Our target is a RelE/StbE family toxin from the Patescibacteria group, the mRNA interferase of a type II toxin-antitoxin system. The site combines a strand, a short loop and a helical surface, and it offers both hydrophobic and charged side chains.

Here is the target sequence: MRLYFTSHFRRVFKQRCRKNQKLKIKIDRQIDLFQNNISHQSLRVHKLKGERINESAFWIEGNLRIVFVKDKQDLILTDIITHDEY

And here is the nanobody we start from: EVQLQESGGGLVQAGGSLRLSCAASGSIRNILQMGWYRQAPGKQREVVAVINSLGETDYVDSVKGRFTISRDNAKNTVYLQMNSLKPEDTAVYYCNVESLRSSDGEEWGKGTLVTVSS

Here is the predicted structure of the unmutated complex.
């Protein structure tokens, strides 16, 4: 699977990881796990609802999730959200 | 660590062209964005052009239509084609790479001097 990052993902990643190296390391590890096994149970992968029906999310830590779209062999990471942002 | 090697700077007449290259090596997984910045004497470093992993680009207004950023994902190399150069483009140009694994979130090249004479 090829991994791509949108400009929005980049901006949110930088904002959330500002002075938070532990979160940055956790995000990196979760992305590696996701890239190697998209169906790993610890990622708690699920589809989003409503307007984001074509998007899915996987778990990072606490209430944080990464939003992605799967397009054939491509995984496009688009956002980092909290669970409360449904 | 990501290591950056820049090339392509030099002296050129106004109206001329240059192509800058920057190769990234080392721990280069999961690059978010690559780009070029410049710093003219007495000014702050400013963004010139950026490109993300999807190939989406953005430019500072003063270079739109004259400069083109591109990348080769297989080589982790970013290019800046600079056409119709003007004396106000004279600056040190810096390569920048942002990745998930960089300790500060980004890495900078040493810079390459571009001088545009009238």
């Amino acid at each position: 699977m090829r991994l791509y990052f949108t400009s929005h993902f980049r901006r949110v990643f930088k904002q959330r990881c500002r002075k938070n190296q532990k979160l940055k390391i956790k995000i990196d590890r979760q992305i590696d796990l996701f890239q190697n096994n998209i169906s790993h149970q610890s990622l708690r992968v699920h589809k989003l609802k409503g307007e984001r029906i074509n998007e899915s999310a996987f778990w990072i830590e606490g209430n944080l999730r990464i939003v992605f779209v799967k397009d054939k062999q491509d995984l496009i990471l688009t956002d980092i959200i909290t669970h409360d942002e449904y | 660590e990501v290591q950056l090697q820049e090339s392509g700077g030099g002296l050129v007449q106004a109206g001329g062209s240059l192509r800058l290259s920057c190769a990234a090596s080392g721990s280069i997984r999961n690059i978010l964005q690559m780009g070029w910045y410049r710093q003219a004497p007495g000014k702050q470093r400013e963004v010139v052009a950026v490109i993300n992993s999807l190939g989406e680009t953005d430019y500072v207004d003063s270079v739109k239509g004259r400069f083109t950023i591109s990348r080769d994902n297989a080589k982790n190399t970013v290019y800046l084609q600079m056409n119709s150069l003007k004396p106000e483009d004279t600056a040190v140009y810096y390569c920048n790479v942002e990745s998930l694994r960089s300790s500060d979130g980004e890495e900078w090249g040493k810079g390459t001097l571009v001088t545009v004479s009238s």

Both chains are numbered sequentially, with no antibody scheme. Every structure and every change in binding we discuss is computed; none is measured.

On the target, L3, Y4, F5 and I76 lie in strands, and T6 in a loop. Helices supply the hydrophobic F9, F13 and I31, the basic R10, K14 and K24, the acidic D28 and D32, and the polar S7, Q21 and Q35. The nanobody meets them with CDR1 around position 30, CDR2 around 53 and CDR3 around 100. Each variant is made from the best design so far and compared with it.

## Variant 1

We begin with N30E/N52V/S53M, whose predicted binding is far weaker than that of the starting design. Originally, the binder's N30 rests on target F5, while N52 hydrogen-bonds to target S7 and S53 to the backbone of F5. Valine and methionine lack those polar groups, which may matter. But the variant has no reliable placement, so we cannot single out a cause.

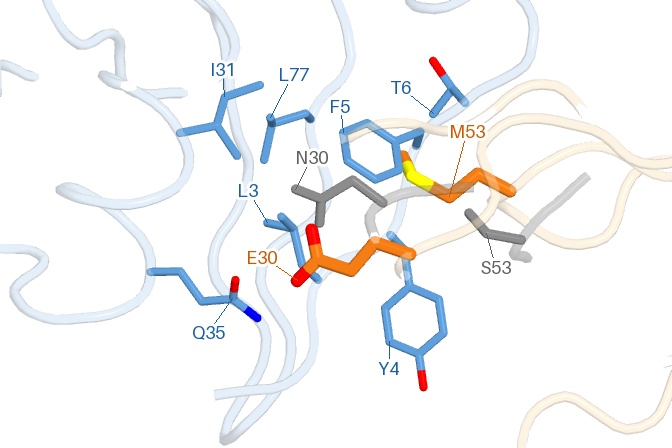
N30E and S53M, laid onto the earlier pose near target Y4, F5 and I31, with old side chains gray, new ones orange and target residues blue. The close-ups each come from a single predicted structure, whose polar contacts are dashed; the discussion ignores those that don't recur across predictions.

## Variant 2

Next comes S53D/R101Y/G105E, which is predicted to underperform the starting design by a wide margin. Tyrosine cannot keep the salt bridges from R101 to target D28 and D32, and aspartate puts a charge where S53 meets the target's strand. G105 only grazes target K24. With no dependable model of the complex, these remain suspicions.

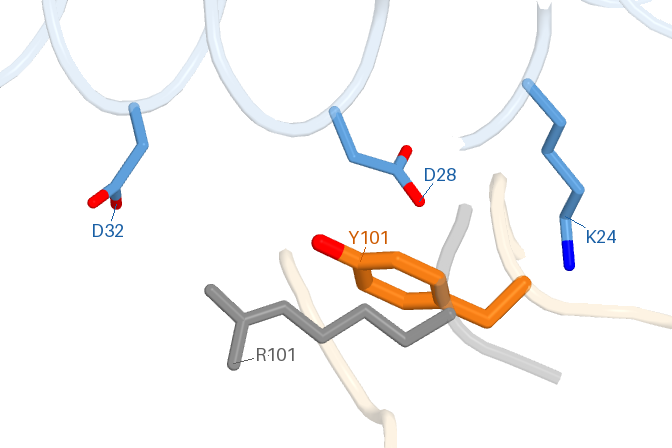
R101Y beside target K24, D28 and D32.

## Variant 3

With L54V/L100R/S102Y in place, the binder falls far behind in the prediction, and its position on the target is uncertain. Before, L54 lies against target Y4, T6 and I76, and the backbone of S102 bonds to target K24. L100 sits among target F5, F13 and I31, plausibly a poor home for a charged arginine.

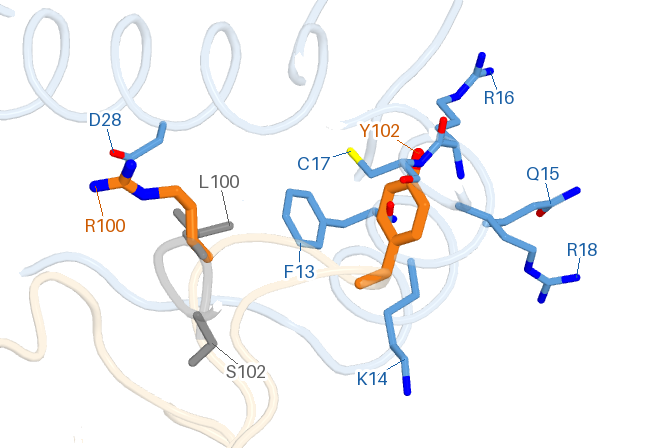
S102Y and L100R, laid onto the earlier pose near target F13, K14, R18 and D28.

## Variant 4

The short version for L32H/E98W/G105E: likely much worse binding. The binder's L32 nestles against target F5, F9, R10 and F13, and E98 forms salt bridges with target R10 and K14. Histidine makes the first position more polar, and tryptophan removes the charge from the second. Either could hurt, but no trustworthy pose emerges to tell us.

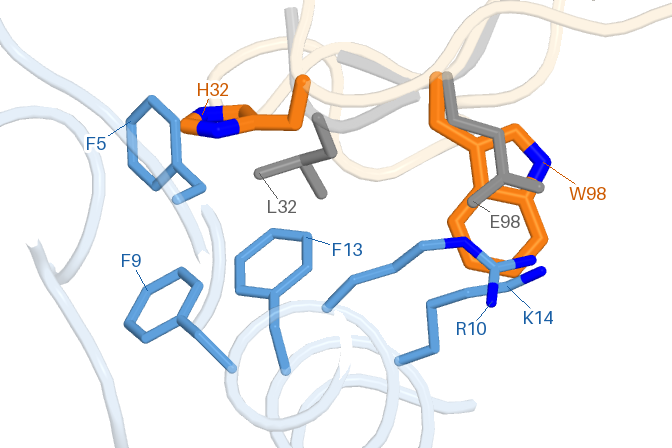
L32H and E98W, laid onto the earlier pose among target F5, F9, R10, F13 and K14.

## Variant 5

Carrying R101H, the binder is expected to hold the target about as well as the starting design does. The salt bridges to target D28 and D32 disappear, and histidine merely brushes target K24 and D28. Those bridges apparently add little, perhaps because water competes for the charges. We keep the arginine.

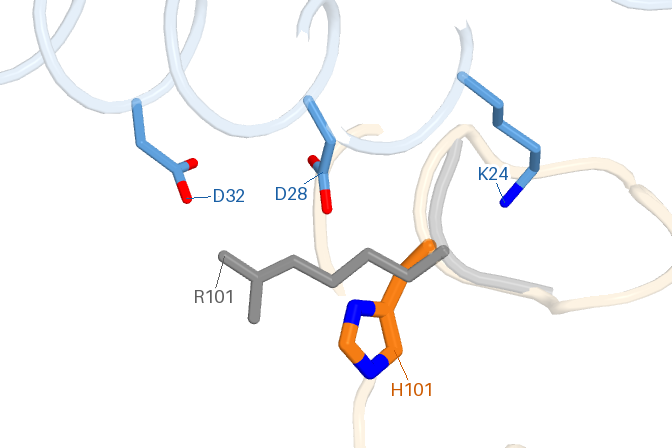
R101H near target K24, D28 and D32.

## Variant 6

For N30R/L100I/S103P, predicted binding is stronger than at the start. Where N30 touches target F5, R30 reaches target L3 and I31, forms salt bridges with D28 and D32, and hydrogen-bonds to Q35. I100 stays on target F5 and F13 but trades I31 for D28. P103 gains a backbone hydrogen bond to target K24, which serine only skims, while L54 loses target I76.

The broader reach of position 30 is a tempting explanation, but the mutations arrive together. We carry all three forward.

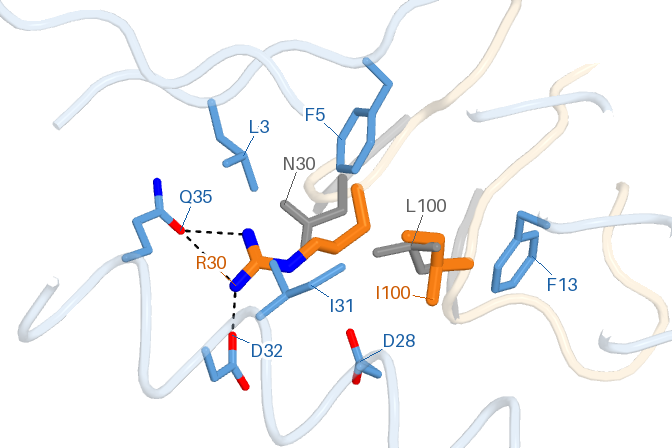
N30R and L100I with target L3, F5, F13, D28, I31, D32 and Q35.

## Variant 7

Now take L54G/S102G, which ranks far below the best design so far in predicted binding. Glycine removes the leucine that covers target Y4 and T6. It could still make the backbone bond from position 102 to target K24, but it may loosen both loops. The model cannot settle on a placement, so this is inference.

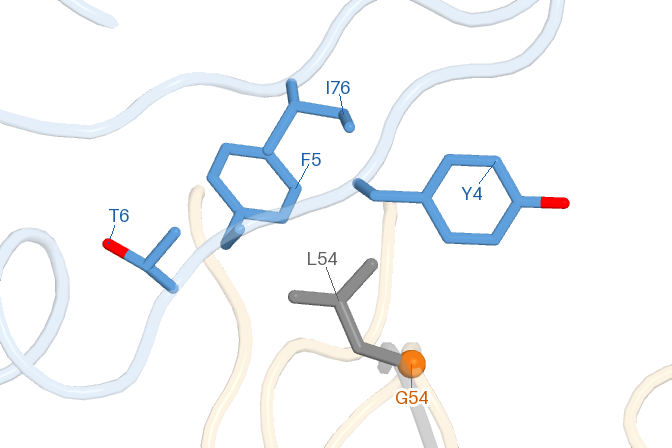
L54G, laid onto the earlier pose beside target Y4, F5, T6 and I76.

## Variant 8

With L54F/S102D/P103Q, the binder is predicted to do far worse than the best design so far. F54 keeps target Y4 and swaps T6 for I76. D102 retains its backbone bond to target K24, but Q103 loses the one proline makes. Elsewhere, the binder's R29 lets go of target Q35, E98 stops packing against K14, and R101 loses its bridge to D32. Such scattered losses suggest a slightly shifted fit.

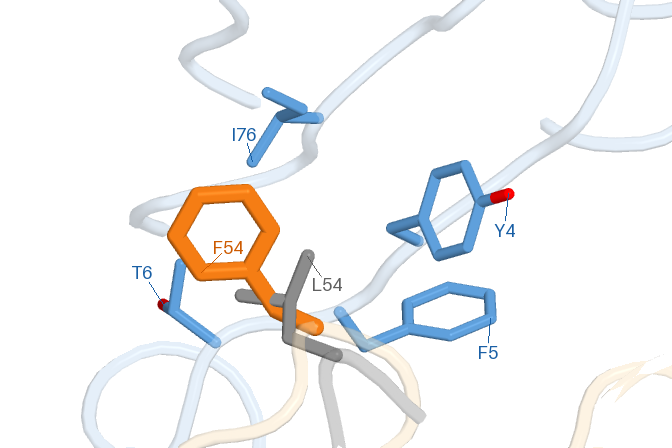
L54F against target Y4, F5, T6 and I76.

## Variant 9

For R30F/S53W/G105D, the computed verdict is much poorer binding, with no credible docked arrangement. Phenylalanine gives up the polar links from R30 to target D28, D32 and Q35. Tryptophan may crowd the place where the small S53 meets target Y4 and F5, and aspartate adds a charge at the fringe. We cannot separate these effects here.

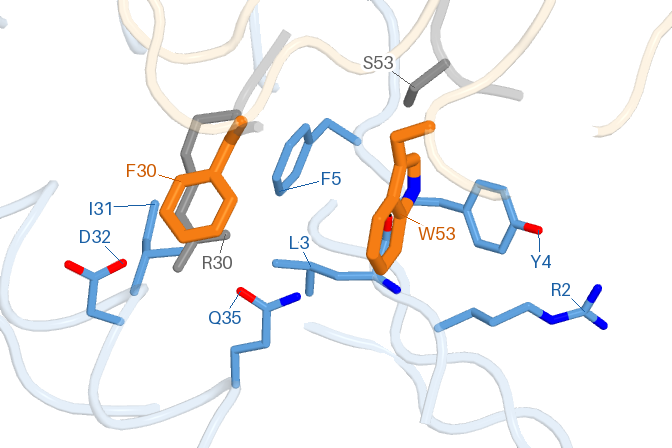
R30F and S53W near target L3, Y4, F5, I31, D32 and Q35.

## Variant 10

Carrying R29S/I31F/P103L, the binder forms a far weaker predicted interaction and cannot be placed with confidence. Beforehand, R29 hydrogen-bonds to target Q35, and the backbone of P103 to target K24. The binder's own I31 hardly reaches target F5, so a bulky ring there might disturb the loop itself. The contacts do not settle the cause.

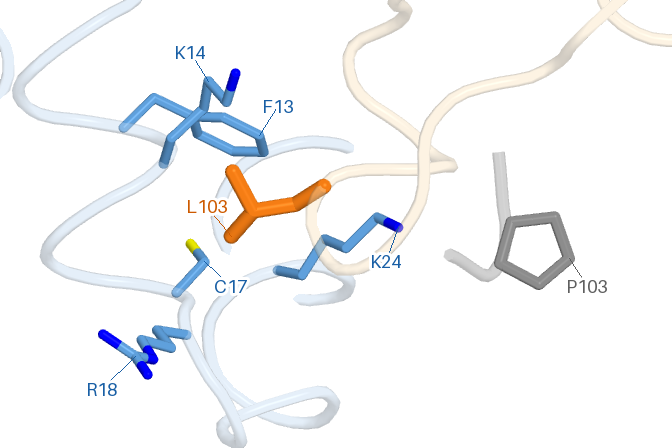
P103L, laid onto the earlier pose near target F13, K14, C17, R18 and K24.

## Variant 11

Here we assess R30Y alone, and its predicted binding is stronger than that of the best design so far. Tyrosine gives up the salt bridges to target D28 and D32. It keeps L3 and I31, adds packing against F5 and D32, and hydrogen-bonds to D32 and Q35. The binder's I100 also picks up target F9.

This single mutation suggests that covering the hydrophobic patch with a ring is worth more than pairing with the neighbouring acids. Y30 is carried forward.

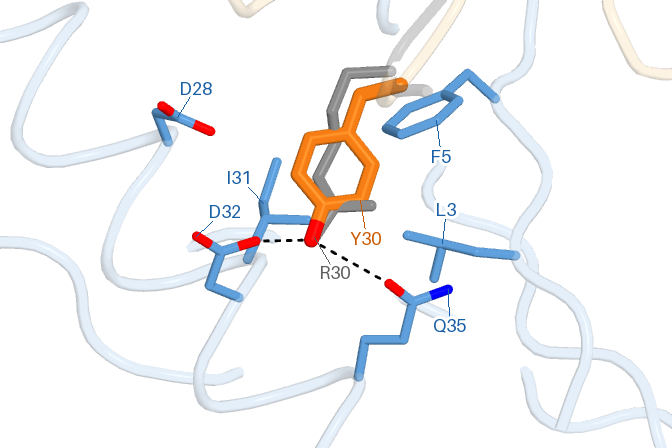
R30Y among target L3, F5, D28, I31, D32 and Q35.

## Variant 12

Set against the best design so far, L32E is predicted to bind far more weakly, and no reliable pose is found. The leucine it replaces is surrounded by target F5, F9, F13 and R10. You might expect glutamate to pair with R10, but stripping water from a charge among those aromatic rings probably costs too much.

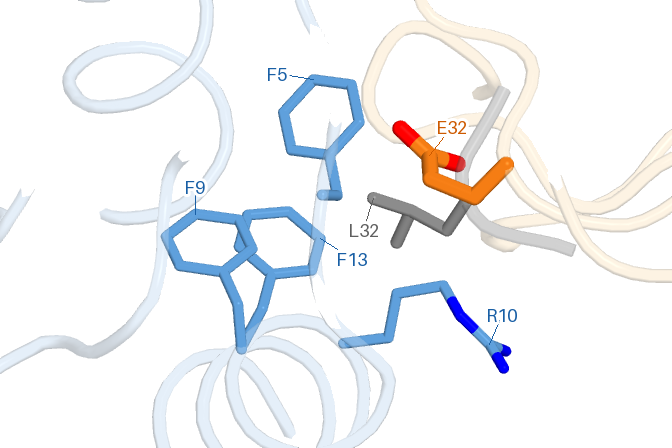
L32E with target F5, F9, R10 and F13.

## Variant 13

With R29K/N52E in place, the binder outperforms the best design so far in the prediction. K29 only grazes target D32 and Q35, where arginine has a salt bridge and a hydrogen bond, respectively. E52 keeps the hydrogen bond to target S7 and now packs against it too.

Meanwhile, S53 shifts its packing from target Y4 to F5. I100 gains a backbone bond to target K24 but leaves F9, and E98 loses its packing on R10. A closer fit around S7 may help, though neither mutation is tested alone. Both go forward.

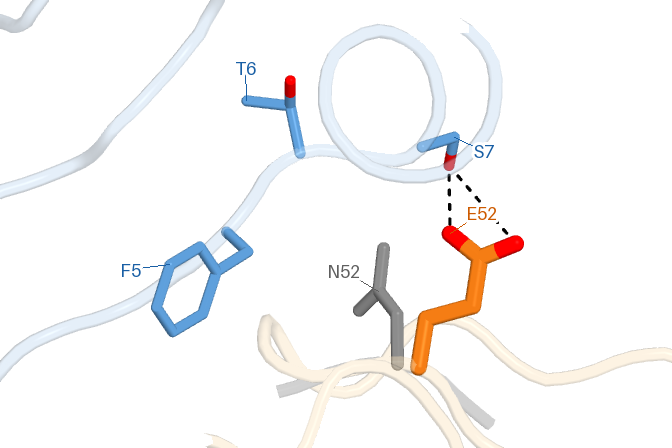
N52E beside target F5, T6 and S7.

## Variant 14

In brief, Y30R/I31V/P103Q likely binds much worse. R30 regains salt bridges to target D28 and D32 but loses L3, and the binder's V31 remains marginal. The backbone of P103 bonds to target Q21 in the current best; that of Q103 bonds to K24 instead, while I100 loses its own bond to K24. The result agrees with the earlier preference for tyrosine, although the other mutations may contribute.

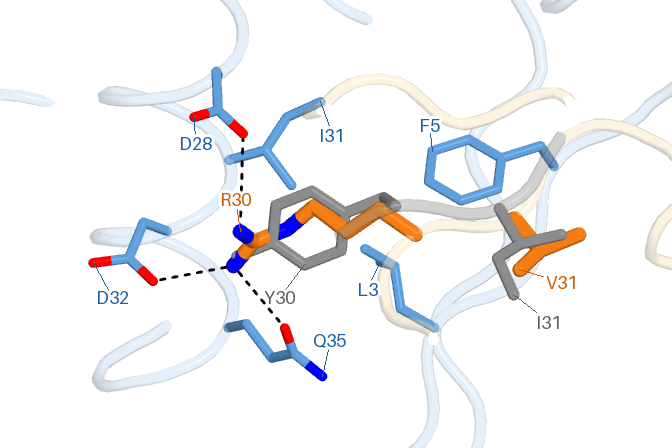
Y30R and I31V near target L3, F5, D28, I31, D32 and Q35.

## Variant 15

Carrying Y30F, the binder roughly matches the best design so far in predicted binding. The hydrogen bond to target D32 goes, but the ring still covers target L3, F5, I31 and D32 and adds D28, while I100 regains target F9. So the ring seems to matter more than its hydroxyl. This also points toward S53W or G105D as the trouble in variant 9, though the background differs. Tyrosine stays.

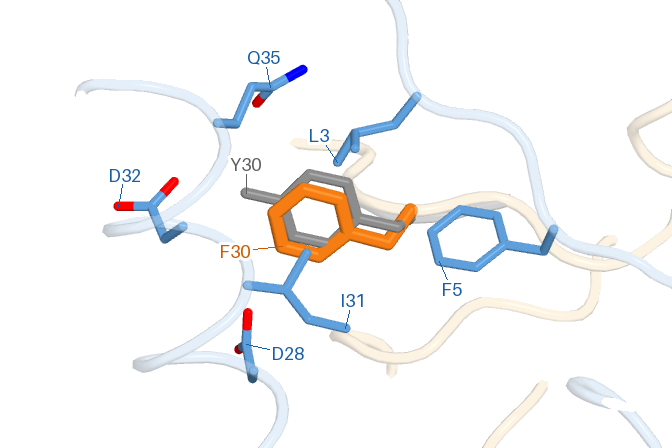
Y30F against target L3, F5, D28, I31, D32 and Q35.

## Variant 16

Turning to K29R/L32F/E98Q, we find predicted binding far weaker than that of the best design so far. R29 restores a salt bridge to target D32, and F32 touches the same residues as leucine. Q98, however, exchanges salt bridges to target R10 and K14 for a hydrogen bond to K14.

Although E52 now pairs with target R10, I100 loses F5 and P103 loses Q21. The missing charge at 98 could be responsible, as could crowding by the larger ring at 32.

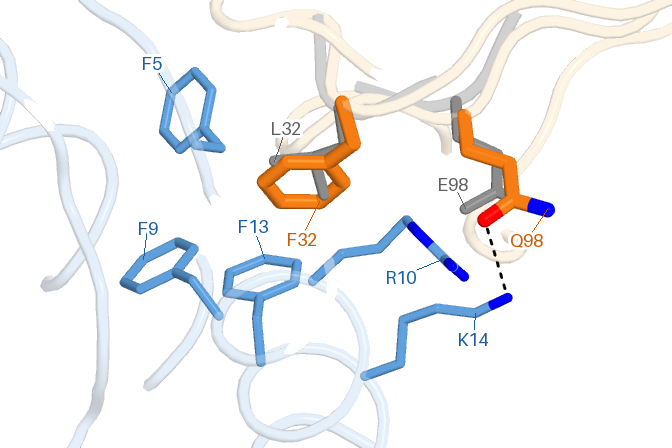
L32F and E98Q with target F5, F9, R10, F13 and K14.

## Variant 17

The single mutation I100M is predicted to underperform the best design so far. Methionine keeps target F5, F13 and the backbone bond to K24, and exchanges D28 for F9 and I31. Yet the binder's L32 loses target F9, and P103 its bond to Q21. The longer, more flexible side chain may unsettle its neighbours, so a wider reach need not mean a better fit.

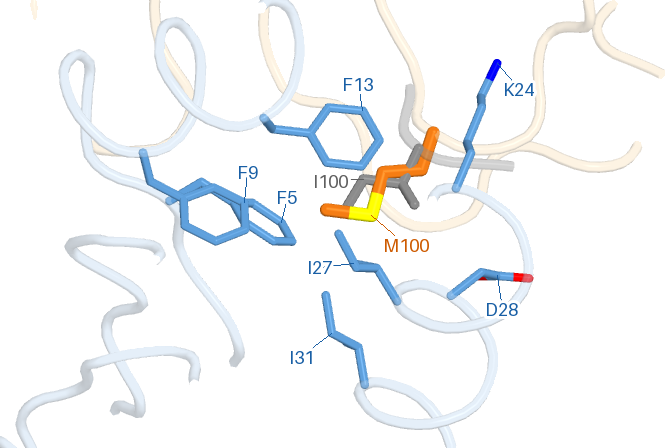
I100M among target F5, F9, F13, K24, D28 and I31.

## Variant 18

With I100D/S102R, the binder trails the best design so far by a large predicted margin. D100 keeps the backbone bond to target K24 but abandons F5, F13 and D28. R102 loses serine's backbone bond to K24 and finds no lasting partner. Y30 slips off target L3 and D32 and bonds to D28, while K29 bridges to D32. Those new polar contacts apparently cannot make up for the lost packing.

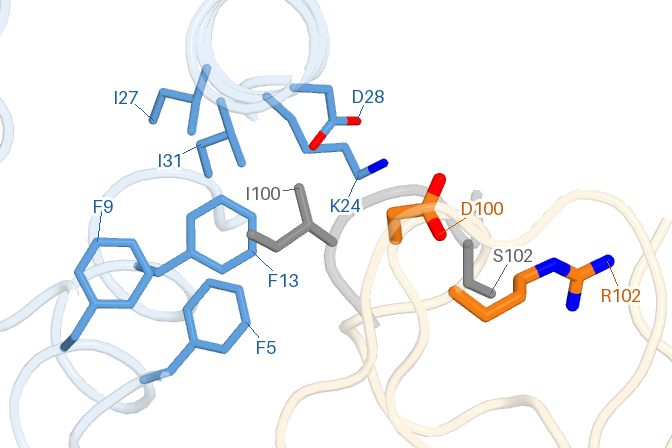
I100D and S102R near target F5, F9, F13, K24, D28 and I31.

## What the target asks of a binder

The best design overall is variant 13, which differs from the start by R29K/N30Y/N52E/L100I/S103P. Its modelled interface is confident, and its predicted binding is far better than the starting design's.

Its sequence is: EVQLQESGGGLVQAGGSLRLSCAASGSIKYILQMGWYRQAPGKQREVVAVIESLGETDYVDSVKGRFTISRDNAKNTVYLQMNSLKPEDTAVYYCNVESIRSPDGEEWGKGTLVTVSS

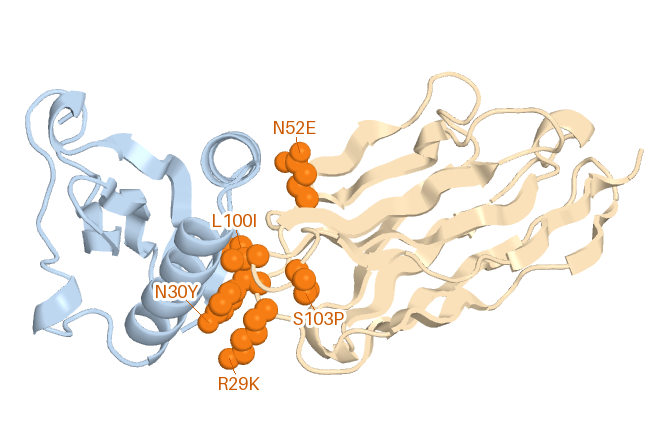
The whole final complex, with the target pale blue, the binder pale orange and the side chains that differ from the start as orange spheres.

The predictions favor hydrophobic coverage around target F5. That means an aromatic ring at binder position 30, tyrosine or phenylalanine, over target L3, F5 and I31. It means leucine at 32 against target F5, F9 and F13, and isoleucine in preference to methionine at 100.

Around that core, the favored design has E52 on target S7, a small S53 bonding to the backbone of F5, and L54 over Y4, T6 and I76. E98 pairs with target R10 and K14, while the backbone at 100, 102 and 103 bonds to K24 and Q21. These choices are less certain, because those side chains at 52, 53, 54, 98, 102 and 103 change only alongside others.

The predictions argue against a charge at 32, and probably at 100, and less firmly against bulk at 53 or losing the acid at 98. They also give little reason to chase salt bridges to target D28 and D32: those from position 101 appear dispensable, and at position 30 a well-packed ring is favored over them.